The target was a tetratricopeptide repeat protein from Reichenbachiella, or possibly one domain of it. The binding site lay mostly on helices, where hydrophobic and charged side chains mingle, and included a loop proline.

Target sequence: MEKGSVTKFDKIEDLSIDSADFPDDLVTENLASILEEQENYEKAISMYDKLILKNPEKKTYFASQIEKLKKLI

Starting binder, a 121-residue nanobody: QVQLVESGGGLVQAGGSLRLSCAASGFTDSIKYVHWYRQAPGKEREWVAAINIRSGSTHYADSVKGRFTISRDNAKNTVYLQMNSLKPEDTAVYYCNVLALYAGGNPADYWGQGTQVTVSS

The two are predicted to dock like this:
């Protein structure tokens, strides 16, 4: 693991609670991208699943990301 | 391959209630996310509410929070929108939308024909 921005990685480590249930205010596209970059594909999929409901203007894009990530696990 | 039929619209006085239904048929195994949208005359379509029918998780637009409730009856392949404390600004055609996920394929959008809700003052 590389040293990254303190803000990003501290936030990721602060979110190392049970992976299945991120708090709703932490369900973001940025965090989904970070999880994907860390090869944490199952958590990234879970994040996109919640984003489909939370940010419906991008729901088709999020669904495409889910299908892409499923192929990597 | 997924067909959606909305029903339950009508004319109601302000302060009243209506329950809309979105009945799905066809290849319903692919359905996971159901959304309600509405479009008032002369306005752009706006999102209202969403449900993940597998987990039961819901989200609402700010304009309807506390007044509208989205729910599911998976045995009937039906999603409901309970609309309480209706206001004239809720007058619109209401559409249900399904975002279907197919294994190995692109997600697909399906829309119903809409049901009219008219709230008189």
């Amino acid at each position: 693991m590389e040293k990254g921005s303190v803000t990003k990685f501290d936030k990721i480590e602060d979110l190392s609670i049970d992976s299945a249930d991120f708090p709703d205010d932490l369900v973001t596209e940025n965090l989904a991208s970070i999880l994907e970059e860390q090869e944490n594909y199952e958590k990234a999929i879970s994040m996109y699943d919640k984003l489909i409901l939370k940010n419906p203007e991008k729901k088709t894009y999020f669904a495409s990301q889910i299908e892409k990530l499923k192929k990597l696990i | 391959q997924v067909q959606l039929v909305e029903s339950g619209g009508g004319l109601v006085q302000a302060g009243g209630s209506l329950r809309l239904s979105c009945a799905a048929s066809g290849f319903t195994d692919s359905i996971k996310y159901v959304h309600w949208y509405r479009q008032a005359p002369g306005k752009e379509r706006e999102w209202v509410a969403a449900i993940n029918i597998r987990s039961g998780s819901t989200h609402y637009a700010d304009s309807v929070k506390g007044r509208f409730t989205i729910s599911r009856d998976n045995a009937k392949n039906t999603v409901y929108l309970q609309m309480n404390s209706l206001k004239p600004e809720d007058t619109a055609v209401y559409y249900c939308n399904v975002l279907a996920l197919y294994a190995g394929g692109n997600p697909a959008d399906y829309w119903g024909q809409g049901t009219q809700v008219t709230v008189s003052s």

All structures and outcomes here were computed, and none was measured. Residues are numbered sequentially along each chain, not by an antibody scheme. Each mutant was built on and compared with the reference, the best design so far, and all substitutions were in the binder.

## Mutant 1: Y33H

Y33 in CDR1 hydrogen-bonded to target D49 and packed against D49 and I52. With histidine there, predicted affinity was much lower. No reliable pose emerged, perhaps because the smaller ring could not supply both tyrosine's reach and its packing.

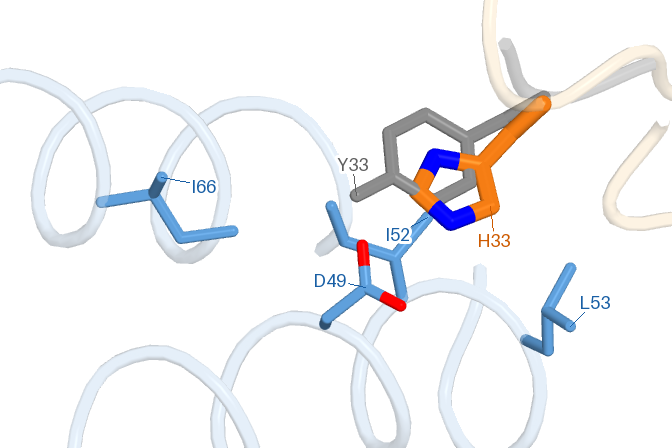
Y33H near target D49, I52, L53 and I66, with the old side chain gray, the new one orange and target residues blue. The close-ups each come from a single predicted structure, whose polar contacts are dashed; the description keeps to bonds found in a majority of the models.

## Mutant 2: Y102F, A103G, N106P

In CDR3, Y102 and A103 grazed target E67, while N106 made no stable contact. This mutant was predicted to bind better and became the reference. The backbones of G103 and G104 now hydrogen-bonded to E67, and binder L101 packed against it, although binder K32 came near the like-charged target K70. Glycine may have let the loop fit around E67, but no substitution was tested alone.

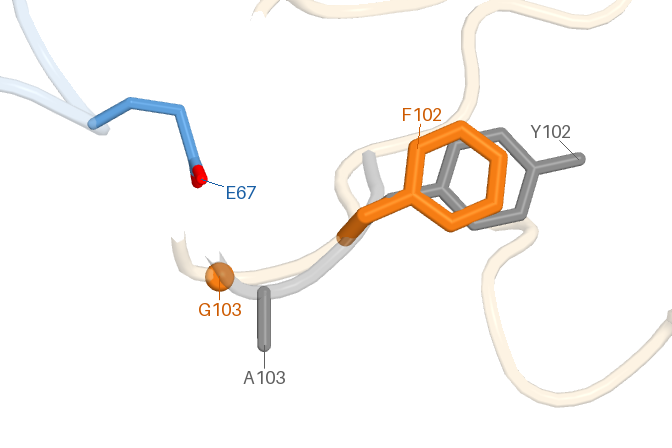
A103G and Y102F beside target E67.

## Mutant 3: L99V, G103A

CDR3 residue L99 packed against target I52, K59 and A63, and G103 bonded to E67. Computed binding went down sharply. V99 retained only K59, both backbone bonds to E67 disappeared, and binder H59 lost target K54. Shorter reach at 99 and a less pliable loop could both have contributed.

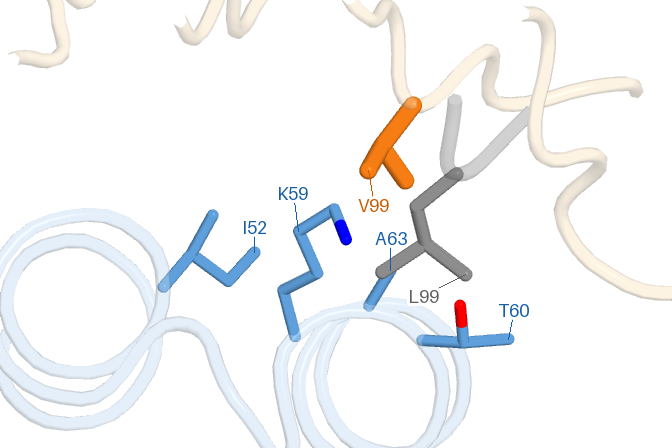
L99V with target I52, K59, T60 and A63.

## Mutant 4: I51N, L99P

I51 in CDR2 brushed target L53, and L99 rested on target I52, K59 and A63. The modelled interface deteriorated severely, leaving no dependable pose. Proline may have distorted the base of CDR3, or asparagine may have unsettled the nanobody's core.

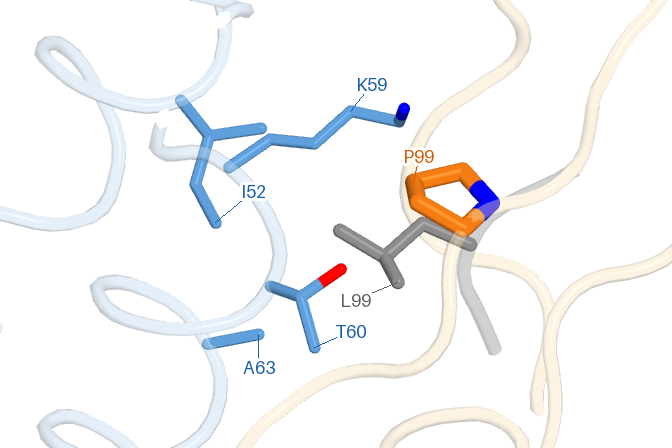
L99P overlaid on the reference pose, with target I52, K59, T60 and A63.

## Mutant 5: A108G

A108 in CDR3 had no lasting contact with the target. Glycine was predicted to boost binding and was carried forward. G108 made no stable contact either, so contacts did not explain the gain; added backbone freedom may have helped the loop settle.

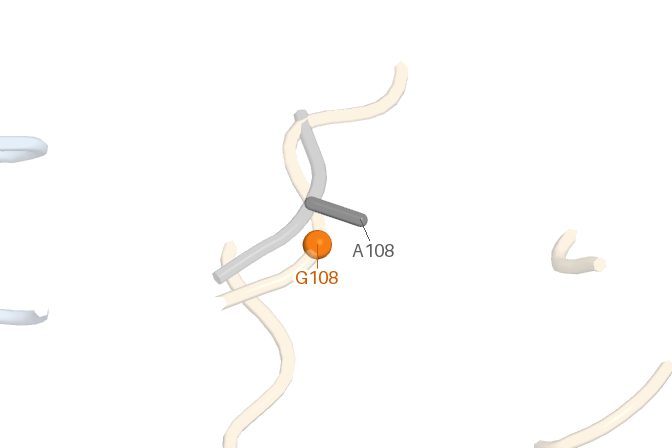
A108G, with no target residue close enough to be drawn.

## Mutant 6: G103D, D109H

In CDR3, the G103 backbone hydrogen-bonded to target E67, and D109 to target T60. Predicted affinity was far lower, with no credible pose. Aspartate at 103 might have repelled E67, while histidine at 109 removed a negative charge near target K59.

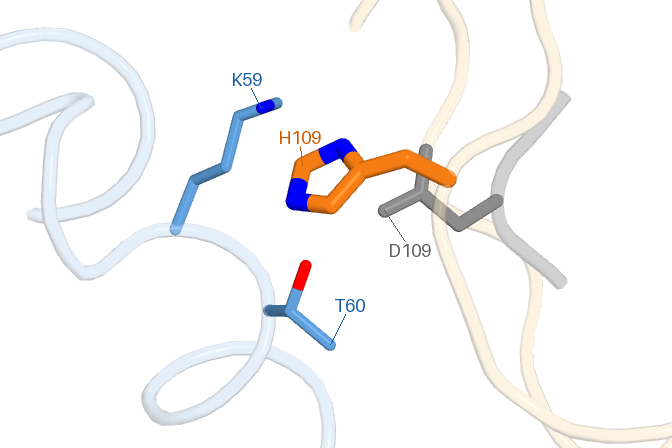
D109H overlaid on the reference pose, with target K59 and T60.

## Mutant 7: Y33F, D109N

Y33 hydrogen-bonded to target D49, and D109 to target T60. These conservative substitutions were predicted to diminish binding greatly, and the binder could not be placed with confidence. One removed a hydroxyl and the other a charge, so either polar feature may have mattered.

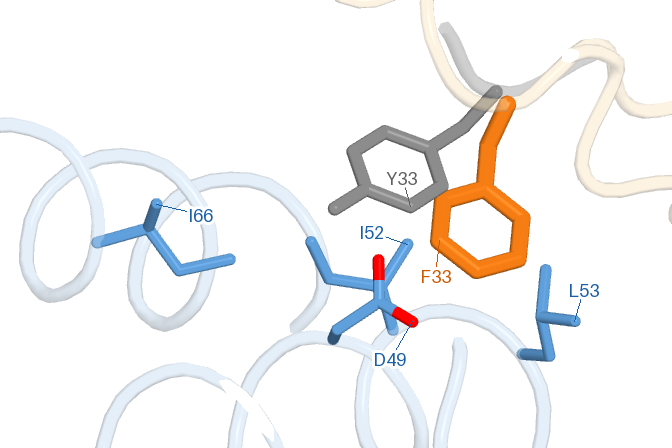
Y33F overlaid on the reference pose, with target D49, I52, L53 and I66.

## Mutant 8: K32Y, V34A

In CDR1, K32 formed a salt bridge with target D49, whereas V34 had no stable contact. The mutant was predicted to bind worse. Neither new residue engaged the target, making the lost charge pair the likelier cause.

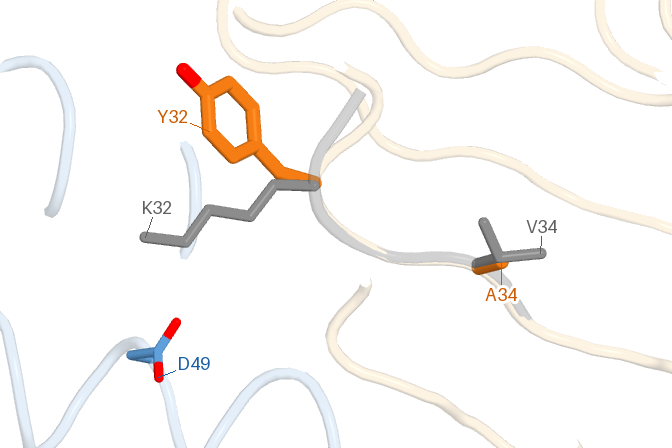
K32Y and V34A with target D49.

## Mutant 9: L99R, G103H

L99 now packed against target K59, and G103 bonded to E67. Computed binding went down steeply, and no convincing pose remained. Arginine would have put positive charge beside K59, and histidine may have crowded the turn at E67.

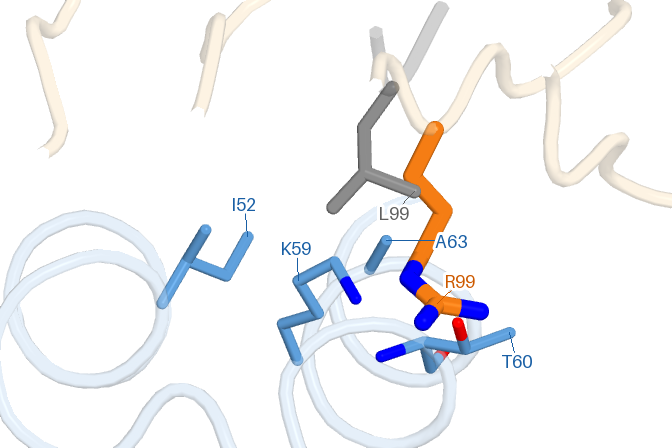
L99R overlaid on the reference pose, with target I52, K59, T60 and A63.

## Mutant 10: L99V, G103A, G105S

L99 contacted target K59, G103 bonded to E67, and G105 in CDR3 lightly touched target E67 and K71. The modelled interface deteriorated. V99 kept K59, but A103 and S105 only grazed E67, and G104 lost its bond. As in mutant 3, the loss of both backbone bonds suggested that the turn needed glycine at 103.

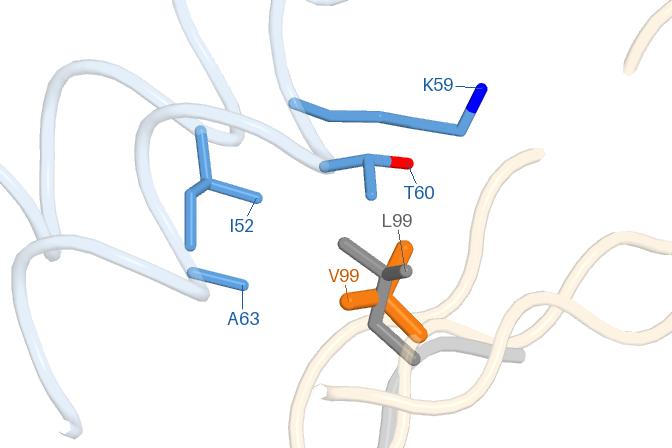
L99V with target I52, K59, T60 and A63.

## Mutant 11: L99F, L101F, D109S

Within CDR3, L99 packed against target K59, L101 lay on A63 and E67, and D109 bonded to T60. The mutant was predicted to bind far worse and gave no trustworthy pose. Two aromatic rings may have been too bulky against the helix, though the missing carboxylate could also have contributed.

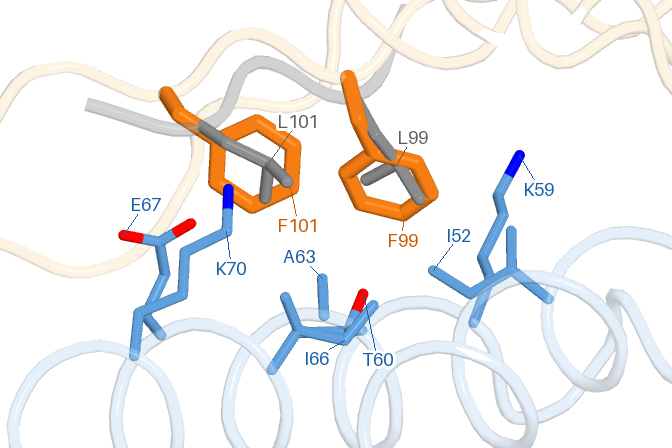
L99F and L101F with target I52, K59, T60, A63, I66, E67 and K70.

## Mutant 12: V34A, S57D, G105S

V34 made no stable contact, S57 in CDR2 skimmed target L53, and G105 skimmed target E67 and K71. Predicted affinity was essentially unchanged, and the reference was kept. D57 and S105 stayed marginal, at L53 and E67 respectively. The apparent tolerance of V34A pointed further toward K32Y as the liability in mutant 8.

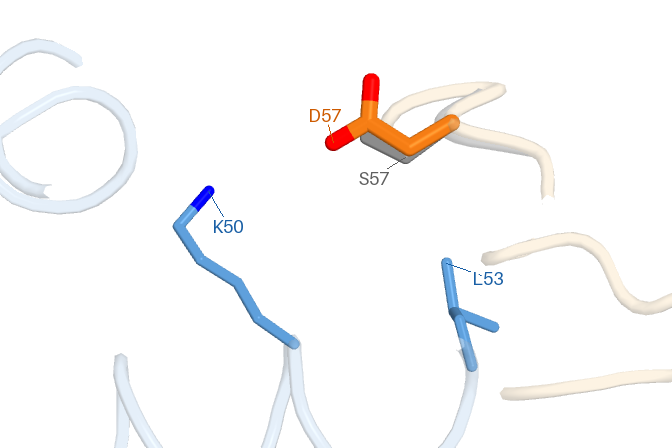
S57D with target K50 and L53.

## Mutant 13: I53T, D109E

Binder I53 in CDR2 had no persistent contact, and D109 hydrogen-bonded to target T60. Computed binding went up, and this mutant became the reference. E109 formed a salt bridge with target K59, while T53 remained uninvolved. Binder N52, L99 and L101 gained packing against target L53, T60 and I66, respectively. Glutamate's extra methylene probably brought its charge within reach of the lysine, although I53T may have shared in the gain.

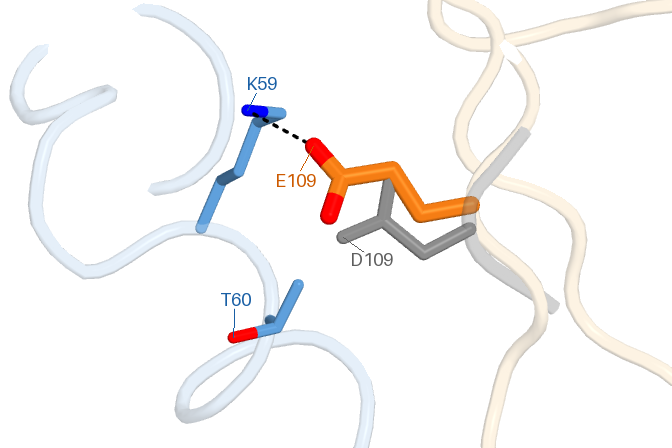
D109E with target K59 and T60.

## Mutant 14: L101M, E109D

L101 packed against target A63, I66 and E67, and E109 paired with target K59. Predicted affinity was lower. M101 kept the same partners and binder Y33 gained target L53, but D109 only brushed K59 and T60. The broken salt bridge was the likelier cause, consistent with a need for glutamate's length.

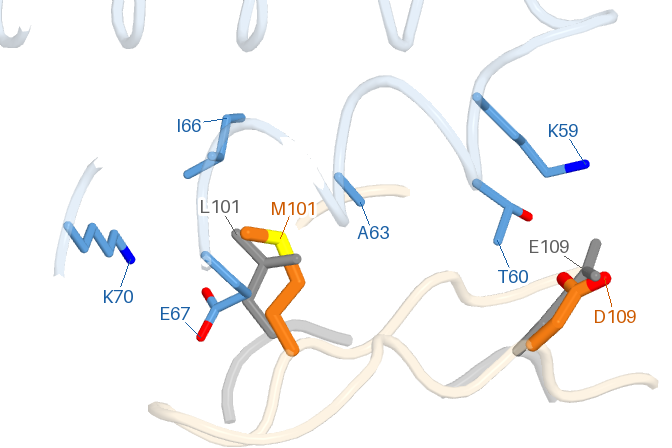
L101M and E109D with target K59, T60, A63, I66, E67 and K70.

## Mutant 15: A50I, L99F, L101Y

A50 in CDR2 packed against target L53. L99 covered target I52, K59, T60 and A63, and L101 covered A63, I66 and E67. The substitutions were predicted to diminish binding drastically, and no reliable pose was found. All three added bulk at packed positions, which plausibly held the surfaces apart.

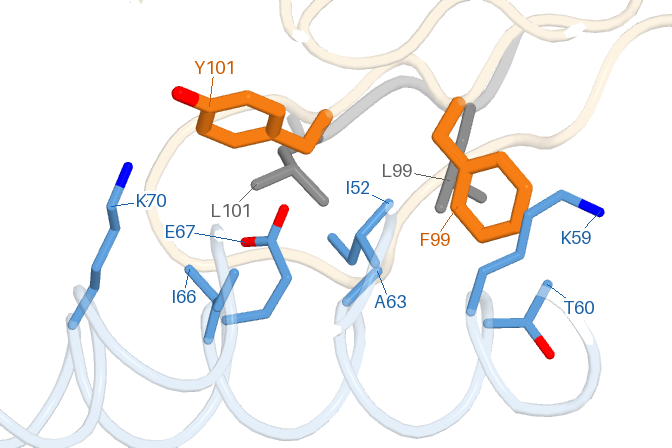
L99F and L101Y overlaid on the reference pose, with target I52, K59, T60, A63, I66, E67 and K70.

## Mutant 16: Y33A, L101F

Y33 bonded to target D49 and packed against I52, while L101 lay on target A63, I66 and E67. The modelled interface deteriorated greatly, and the pose was uncertain. Alanine removed both ring and hydroxyl, and phenylalanine may again have been too large.

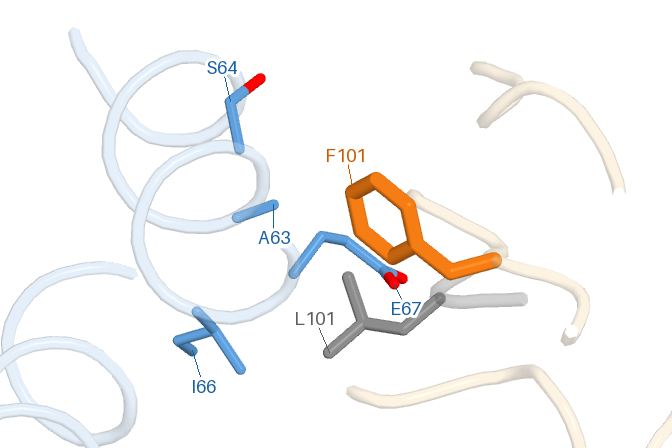
L101F overlaid on the reference pose, with target A63, S64, I66 and E67.

## Final design and target preferences

The best design was mutant 13, carrying I53T, Y102F, A103G, N106P, A108G and D109E. It had a confidently modelled interface and was predicted to bind far better than the starting nanobody.

Final sequence: QVQLVESGGGLVQAGGSLRLSCAASGFTDSIKYVHWYRQAPGKEREWVAAINTRSGSTHYADSVKGRFTISRDNAKNTVYLQMNSLKPEDTAVYYCNVLALFGGGPPGEYWGQGTQVTVSS

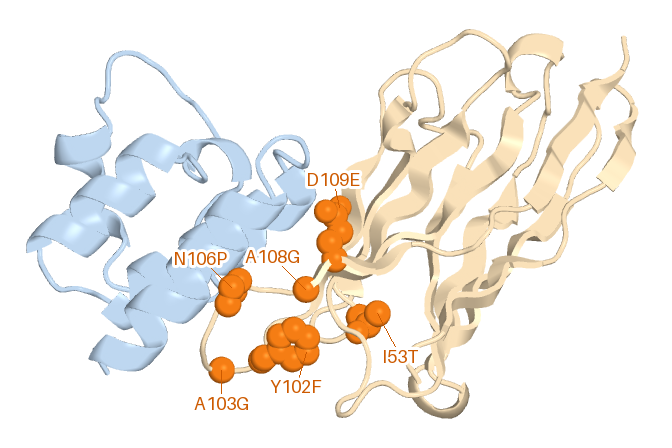
The final complex, with the target pale blue, the binder pale orange and side chains differing from the start as orange spheres.

The predictions favored complementary partners for three charged target residues. Target D49 was met by lysine at binder position 32 and tyrosine at 33, and target K59 by glutamate at 109. Target E67 took backbone hydrogen bonds from binder residues 102 to 104, apparently helped by glycine at 103. Glycine was also favored at 108, without direct contact.

Between these polar anchors, the predictions favored leucines at binder positions 99 and 101, covering target I52, A63 and I66. Binder H35, Y37, W47, N52, H59 and P107 also contributed contacts but were never varied. The changes to avoid, mostly inferred from combined substitutions, were replacing Y33 or L99, placing an aromatic ring at 101, adding a side chain at 103, and removing the charge at 32 or 109.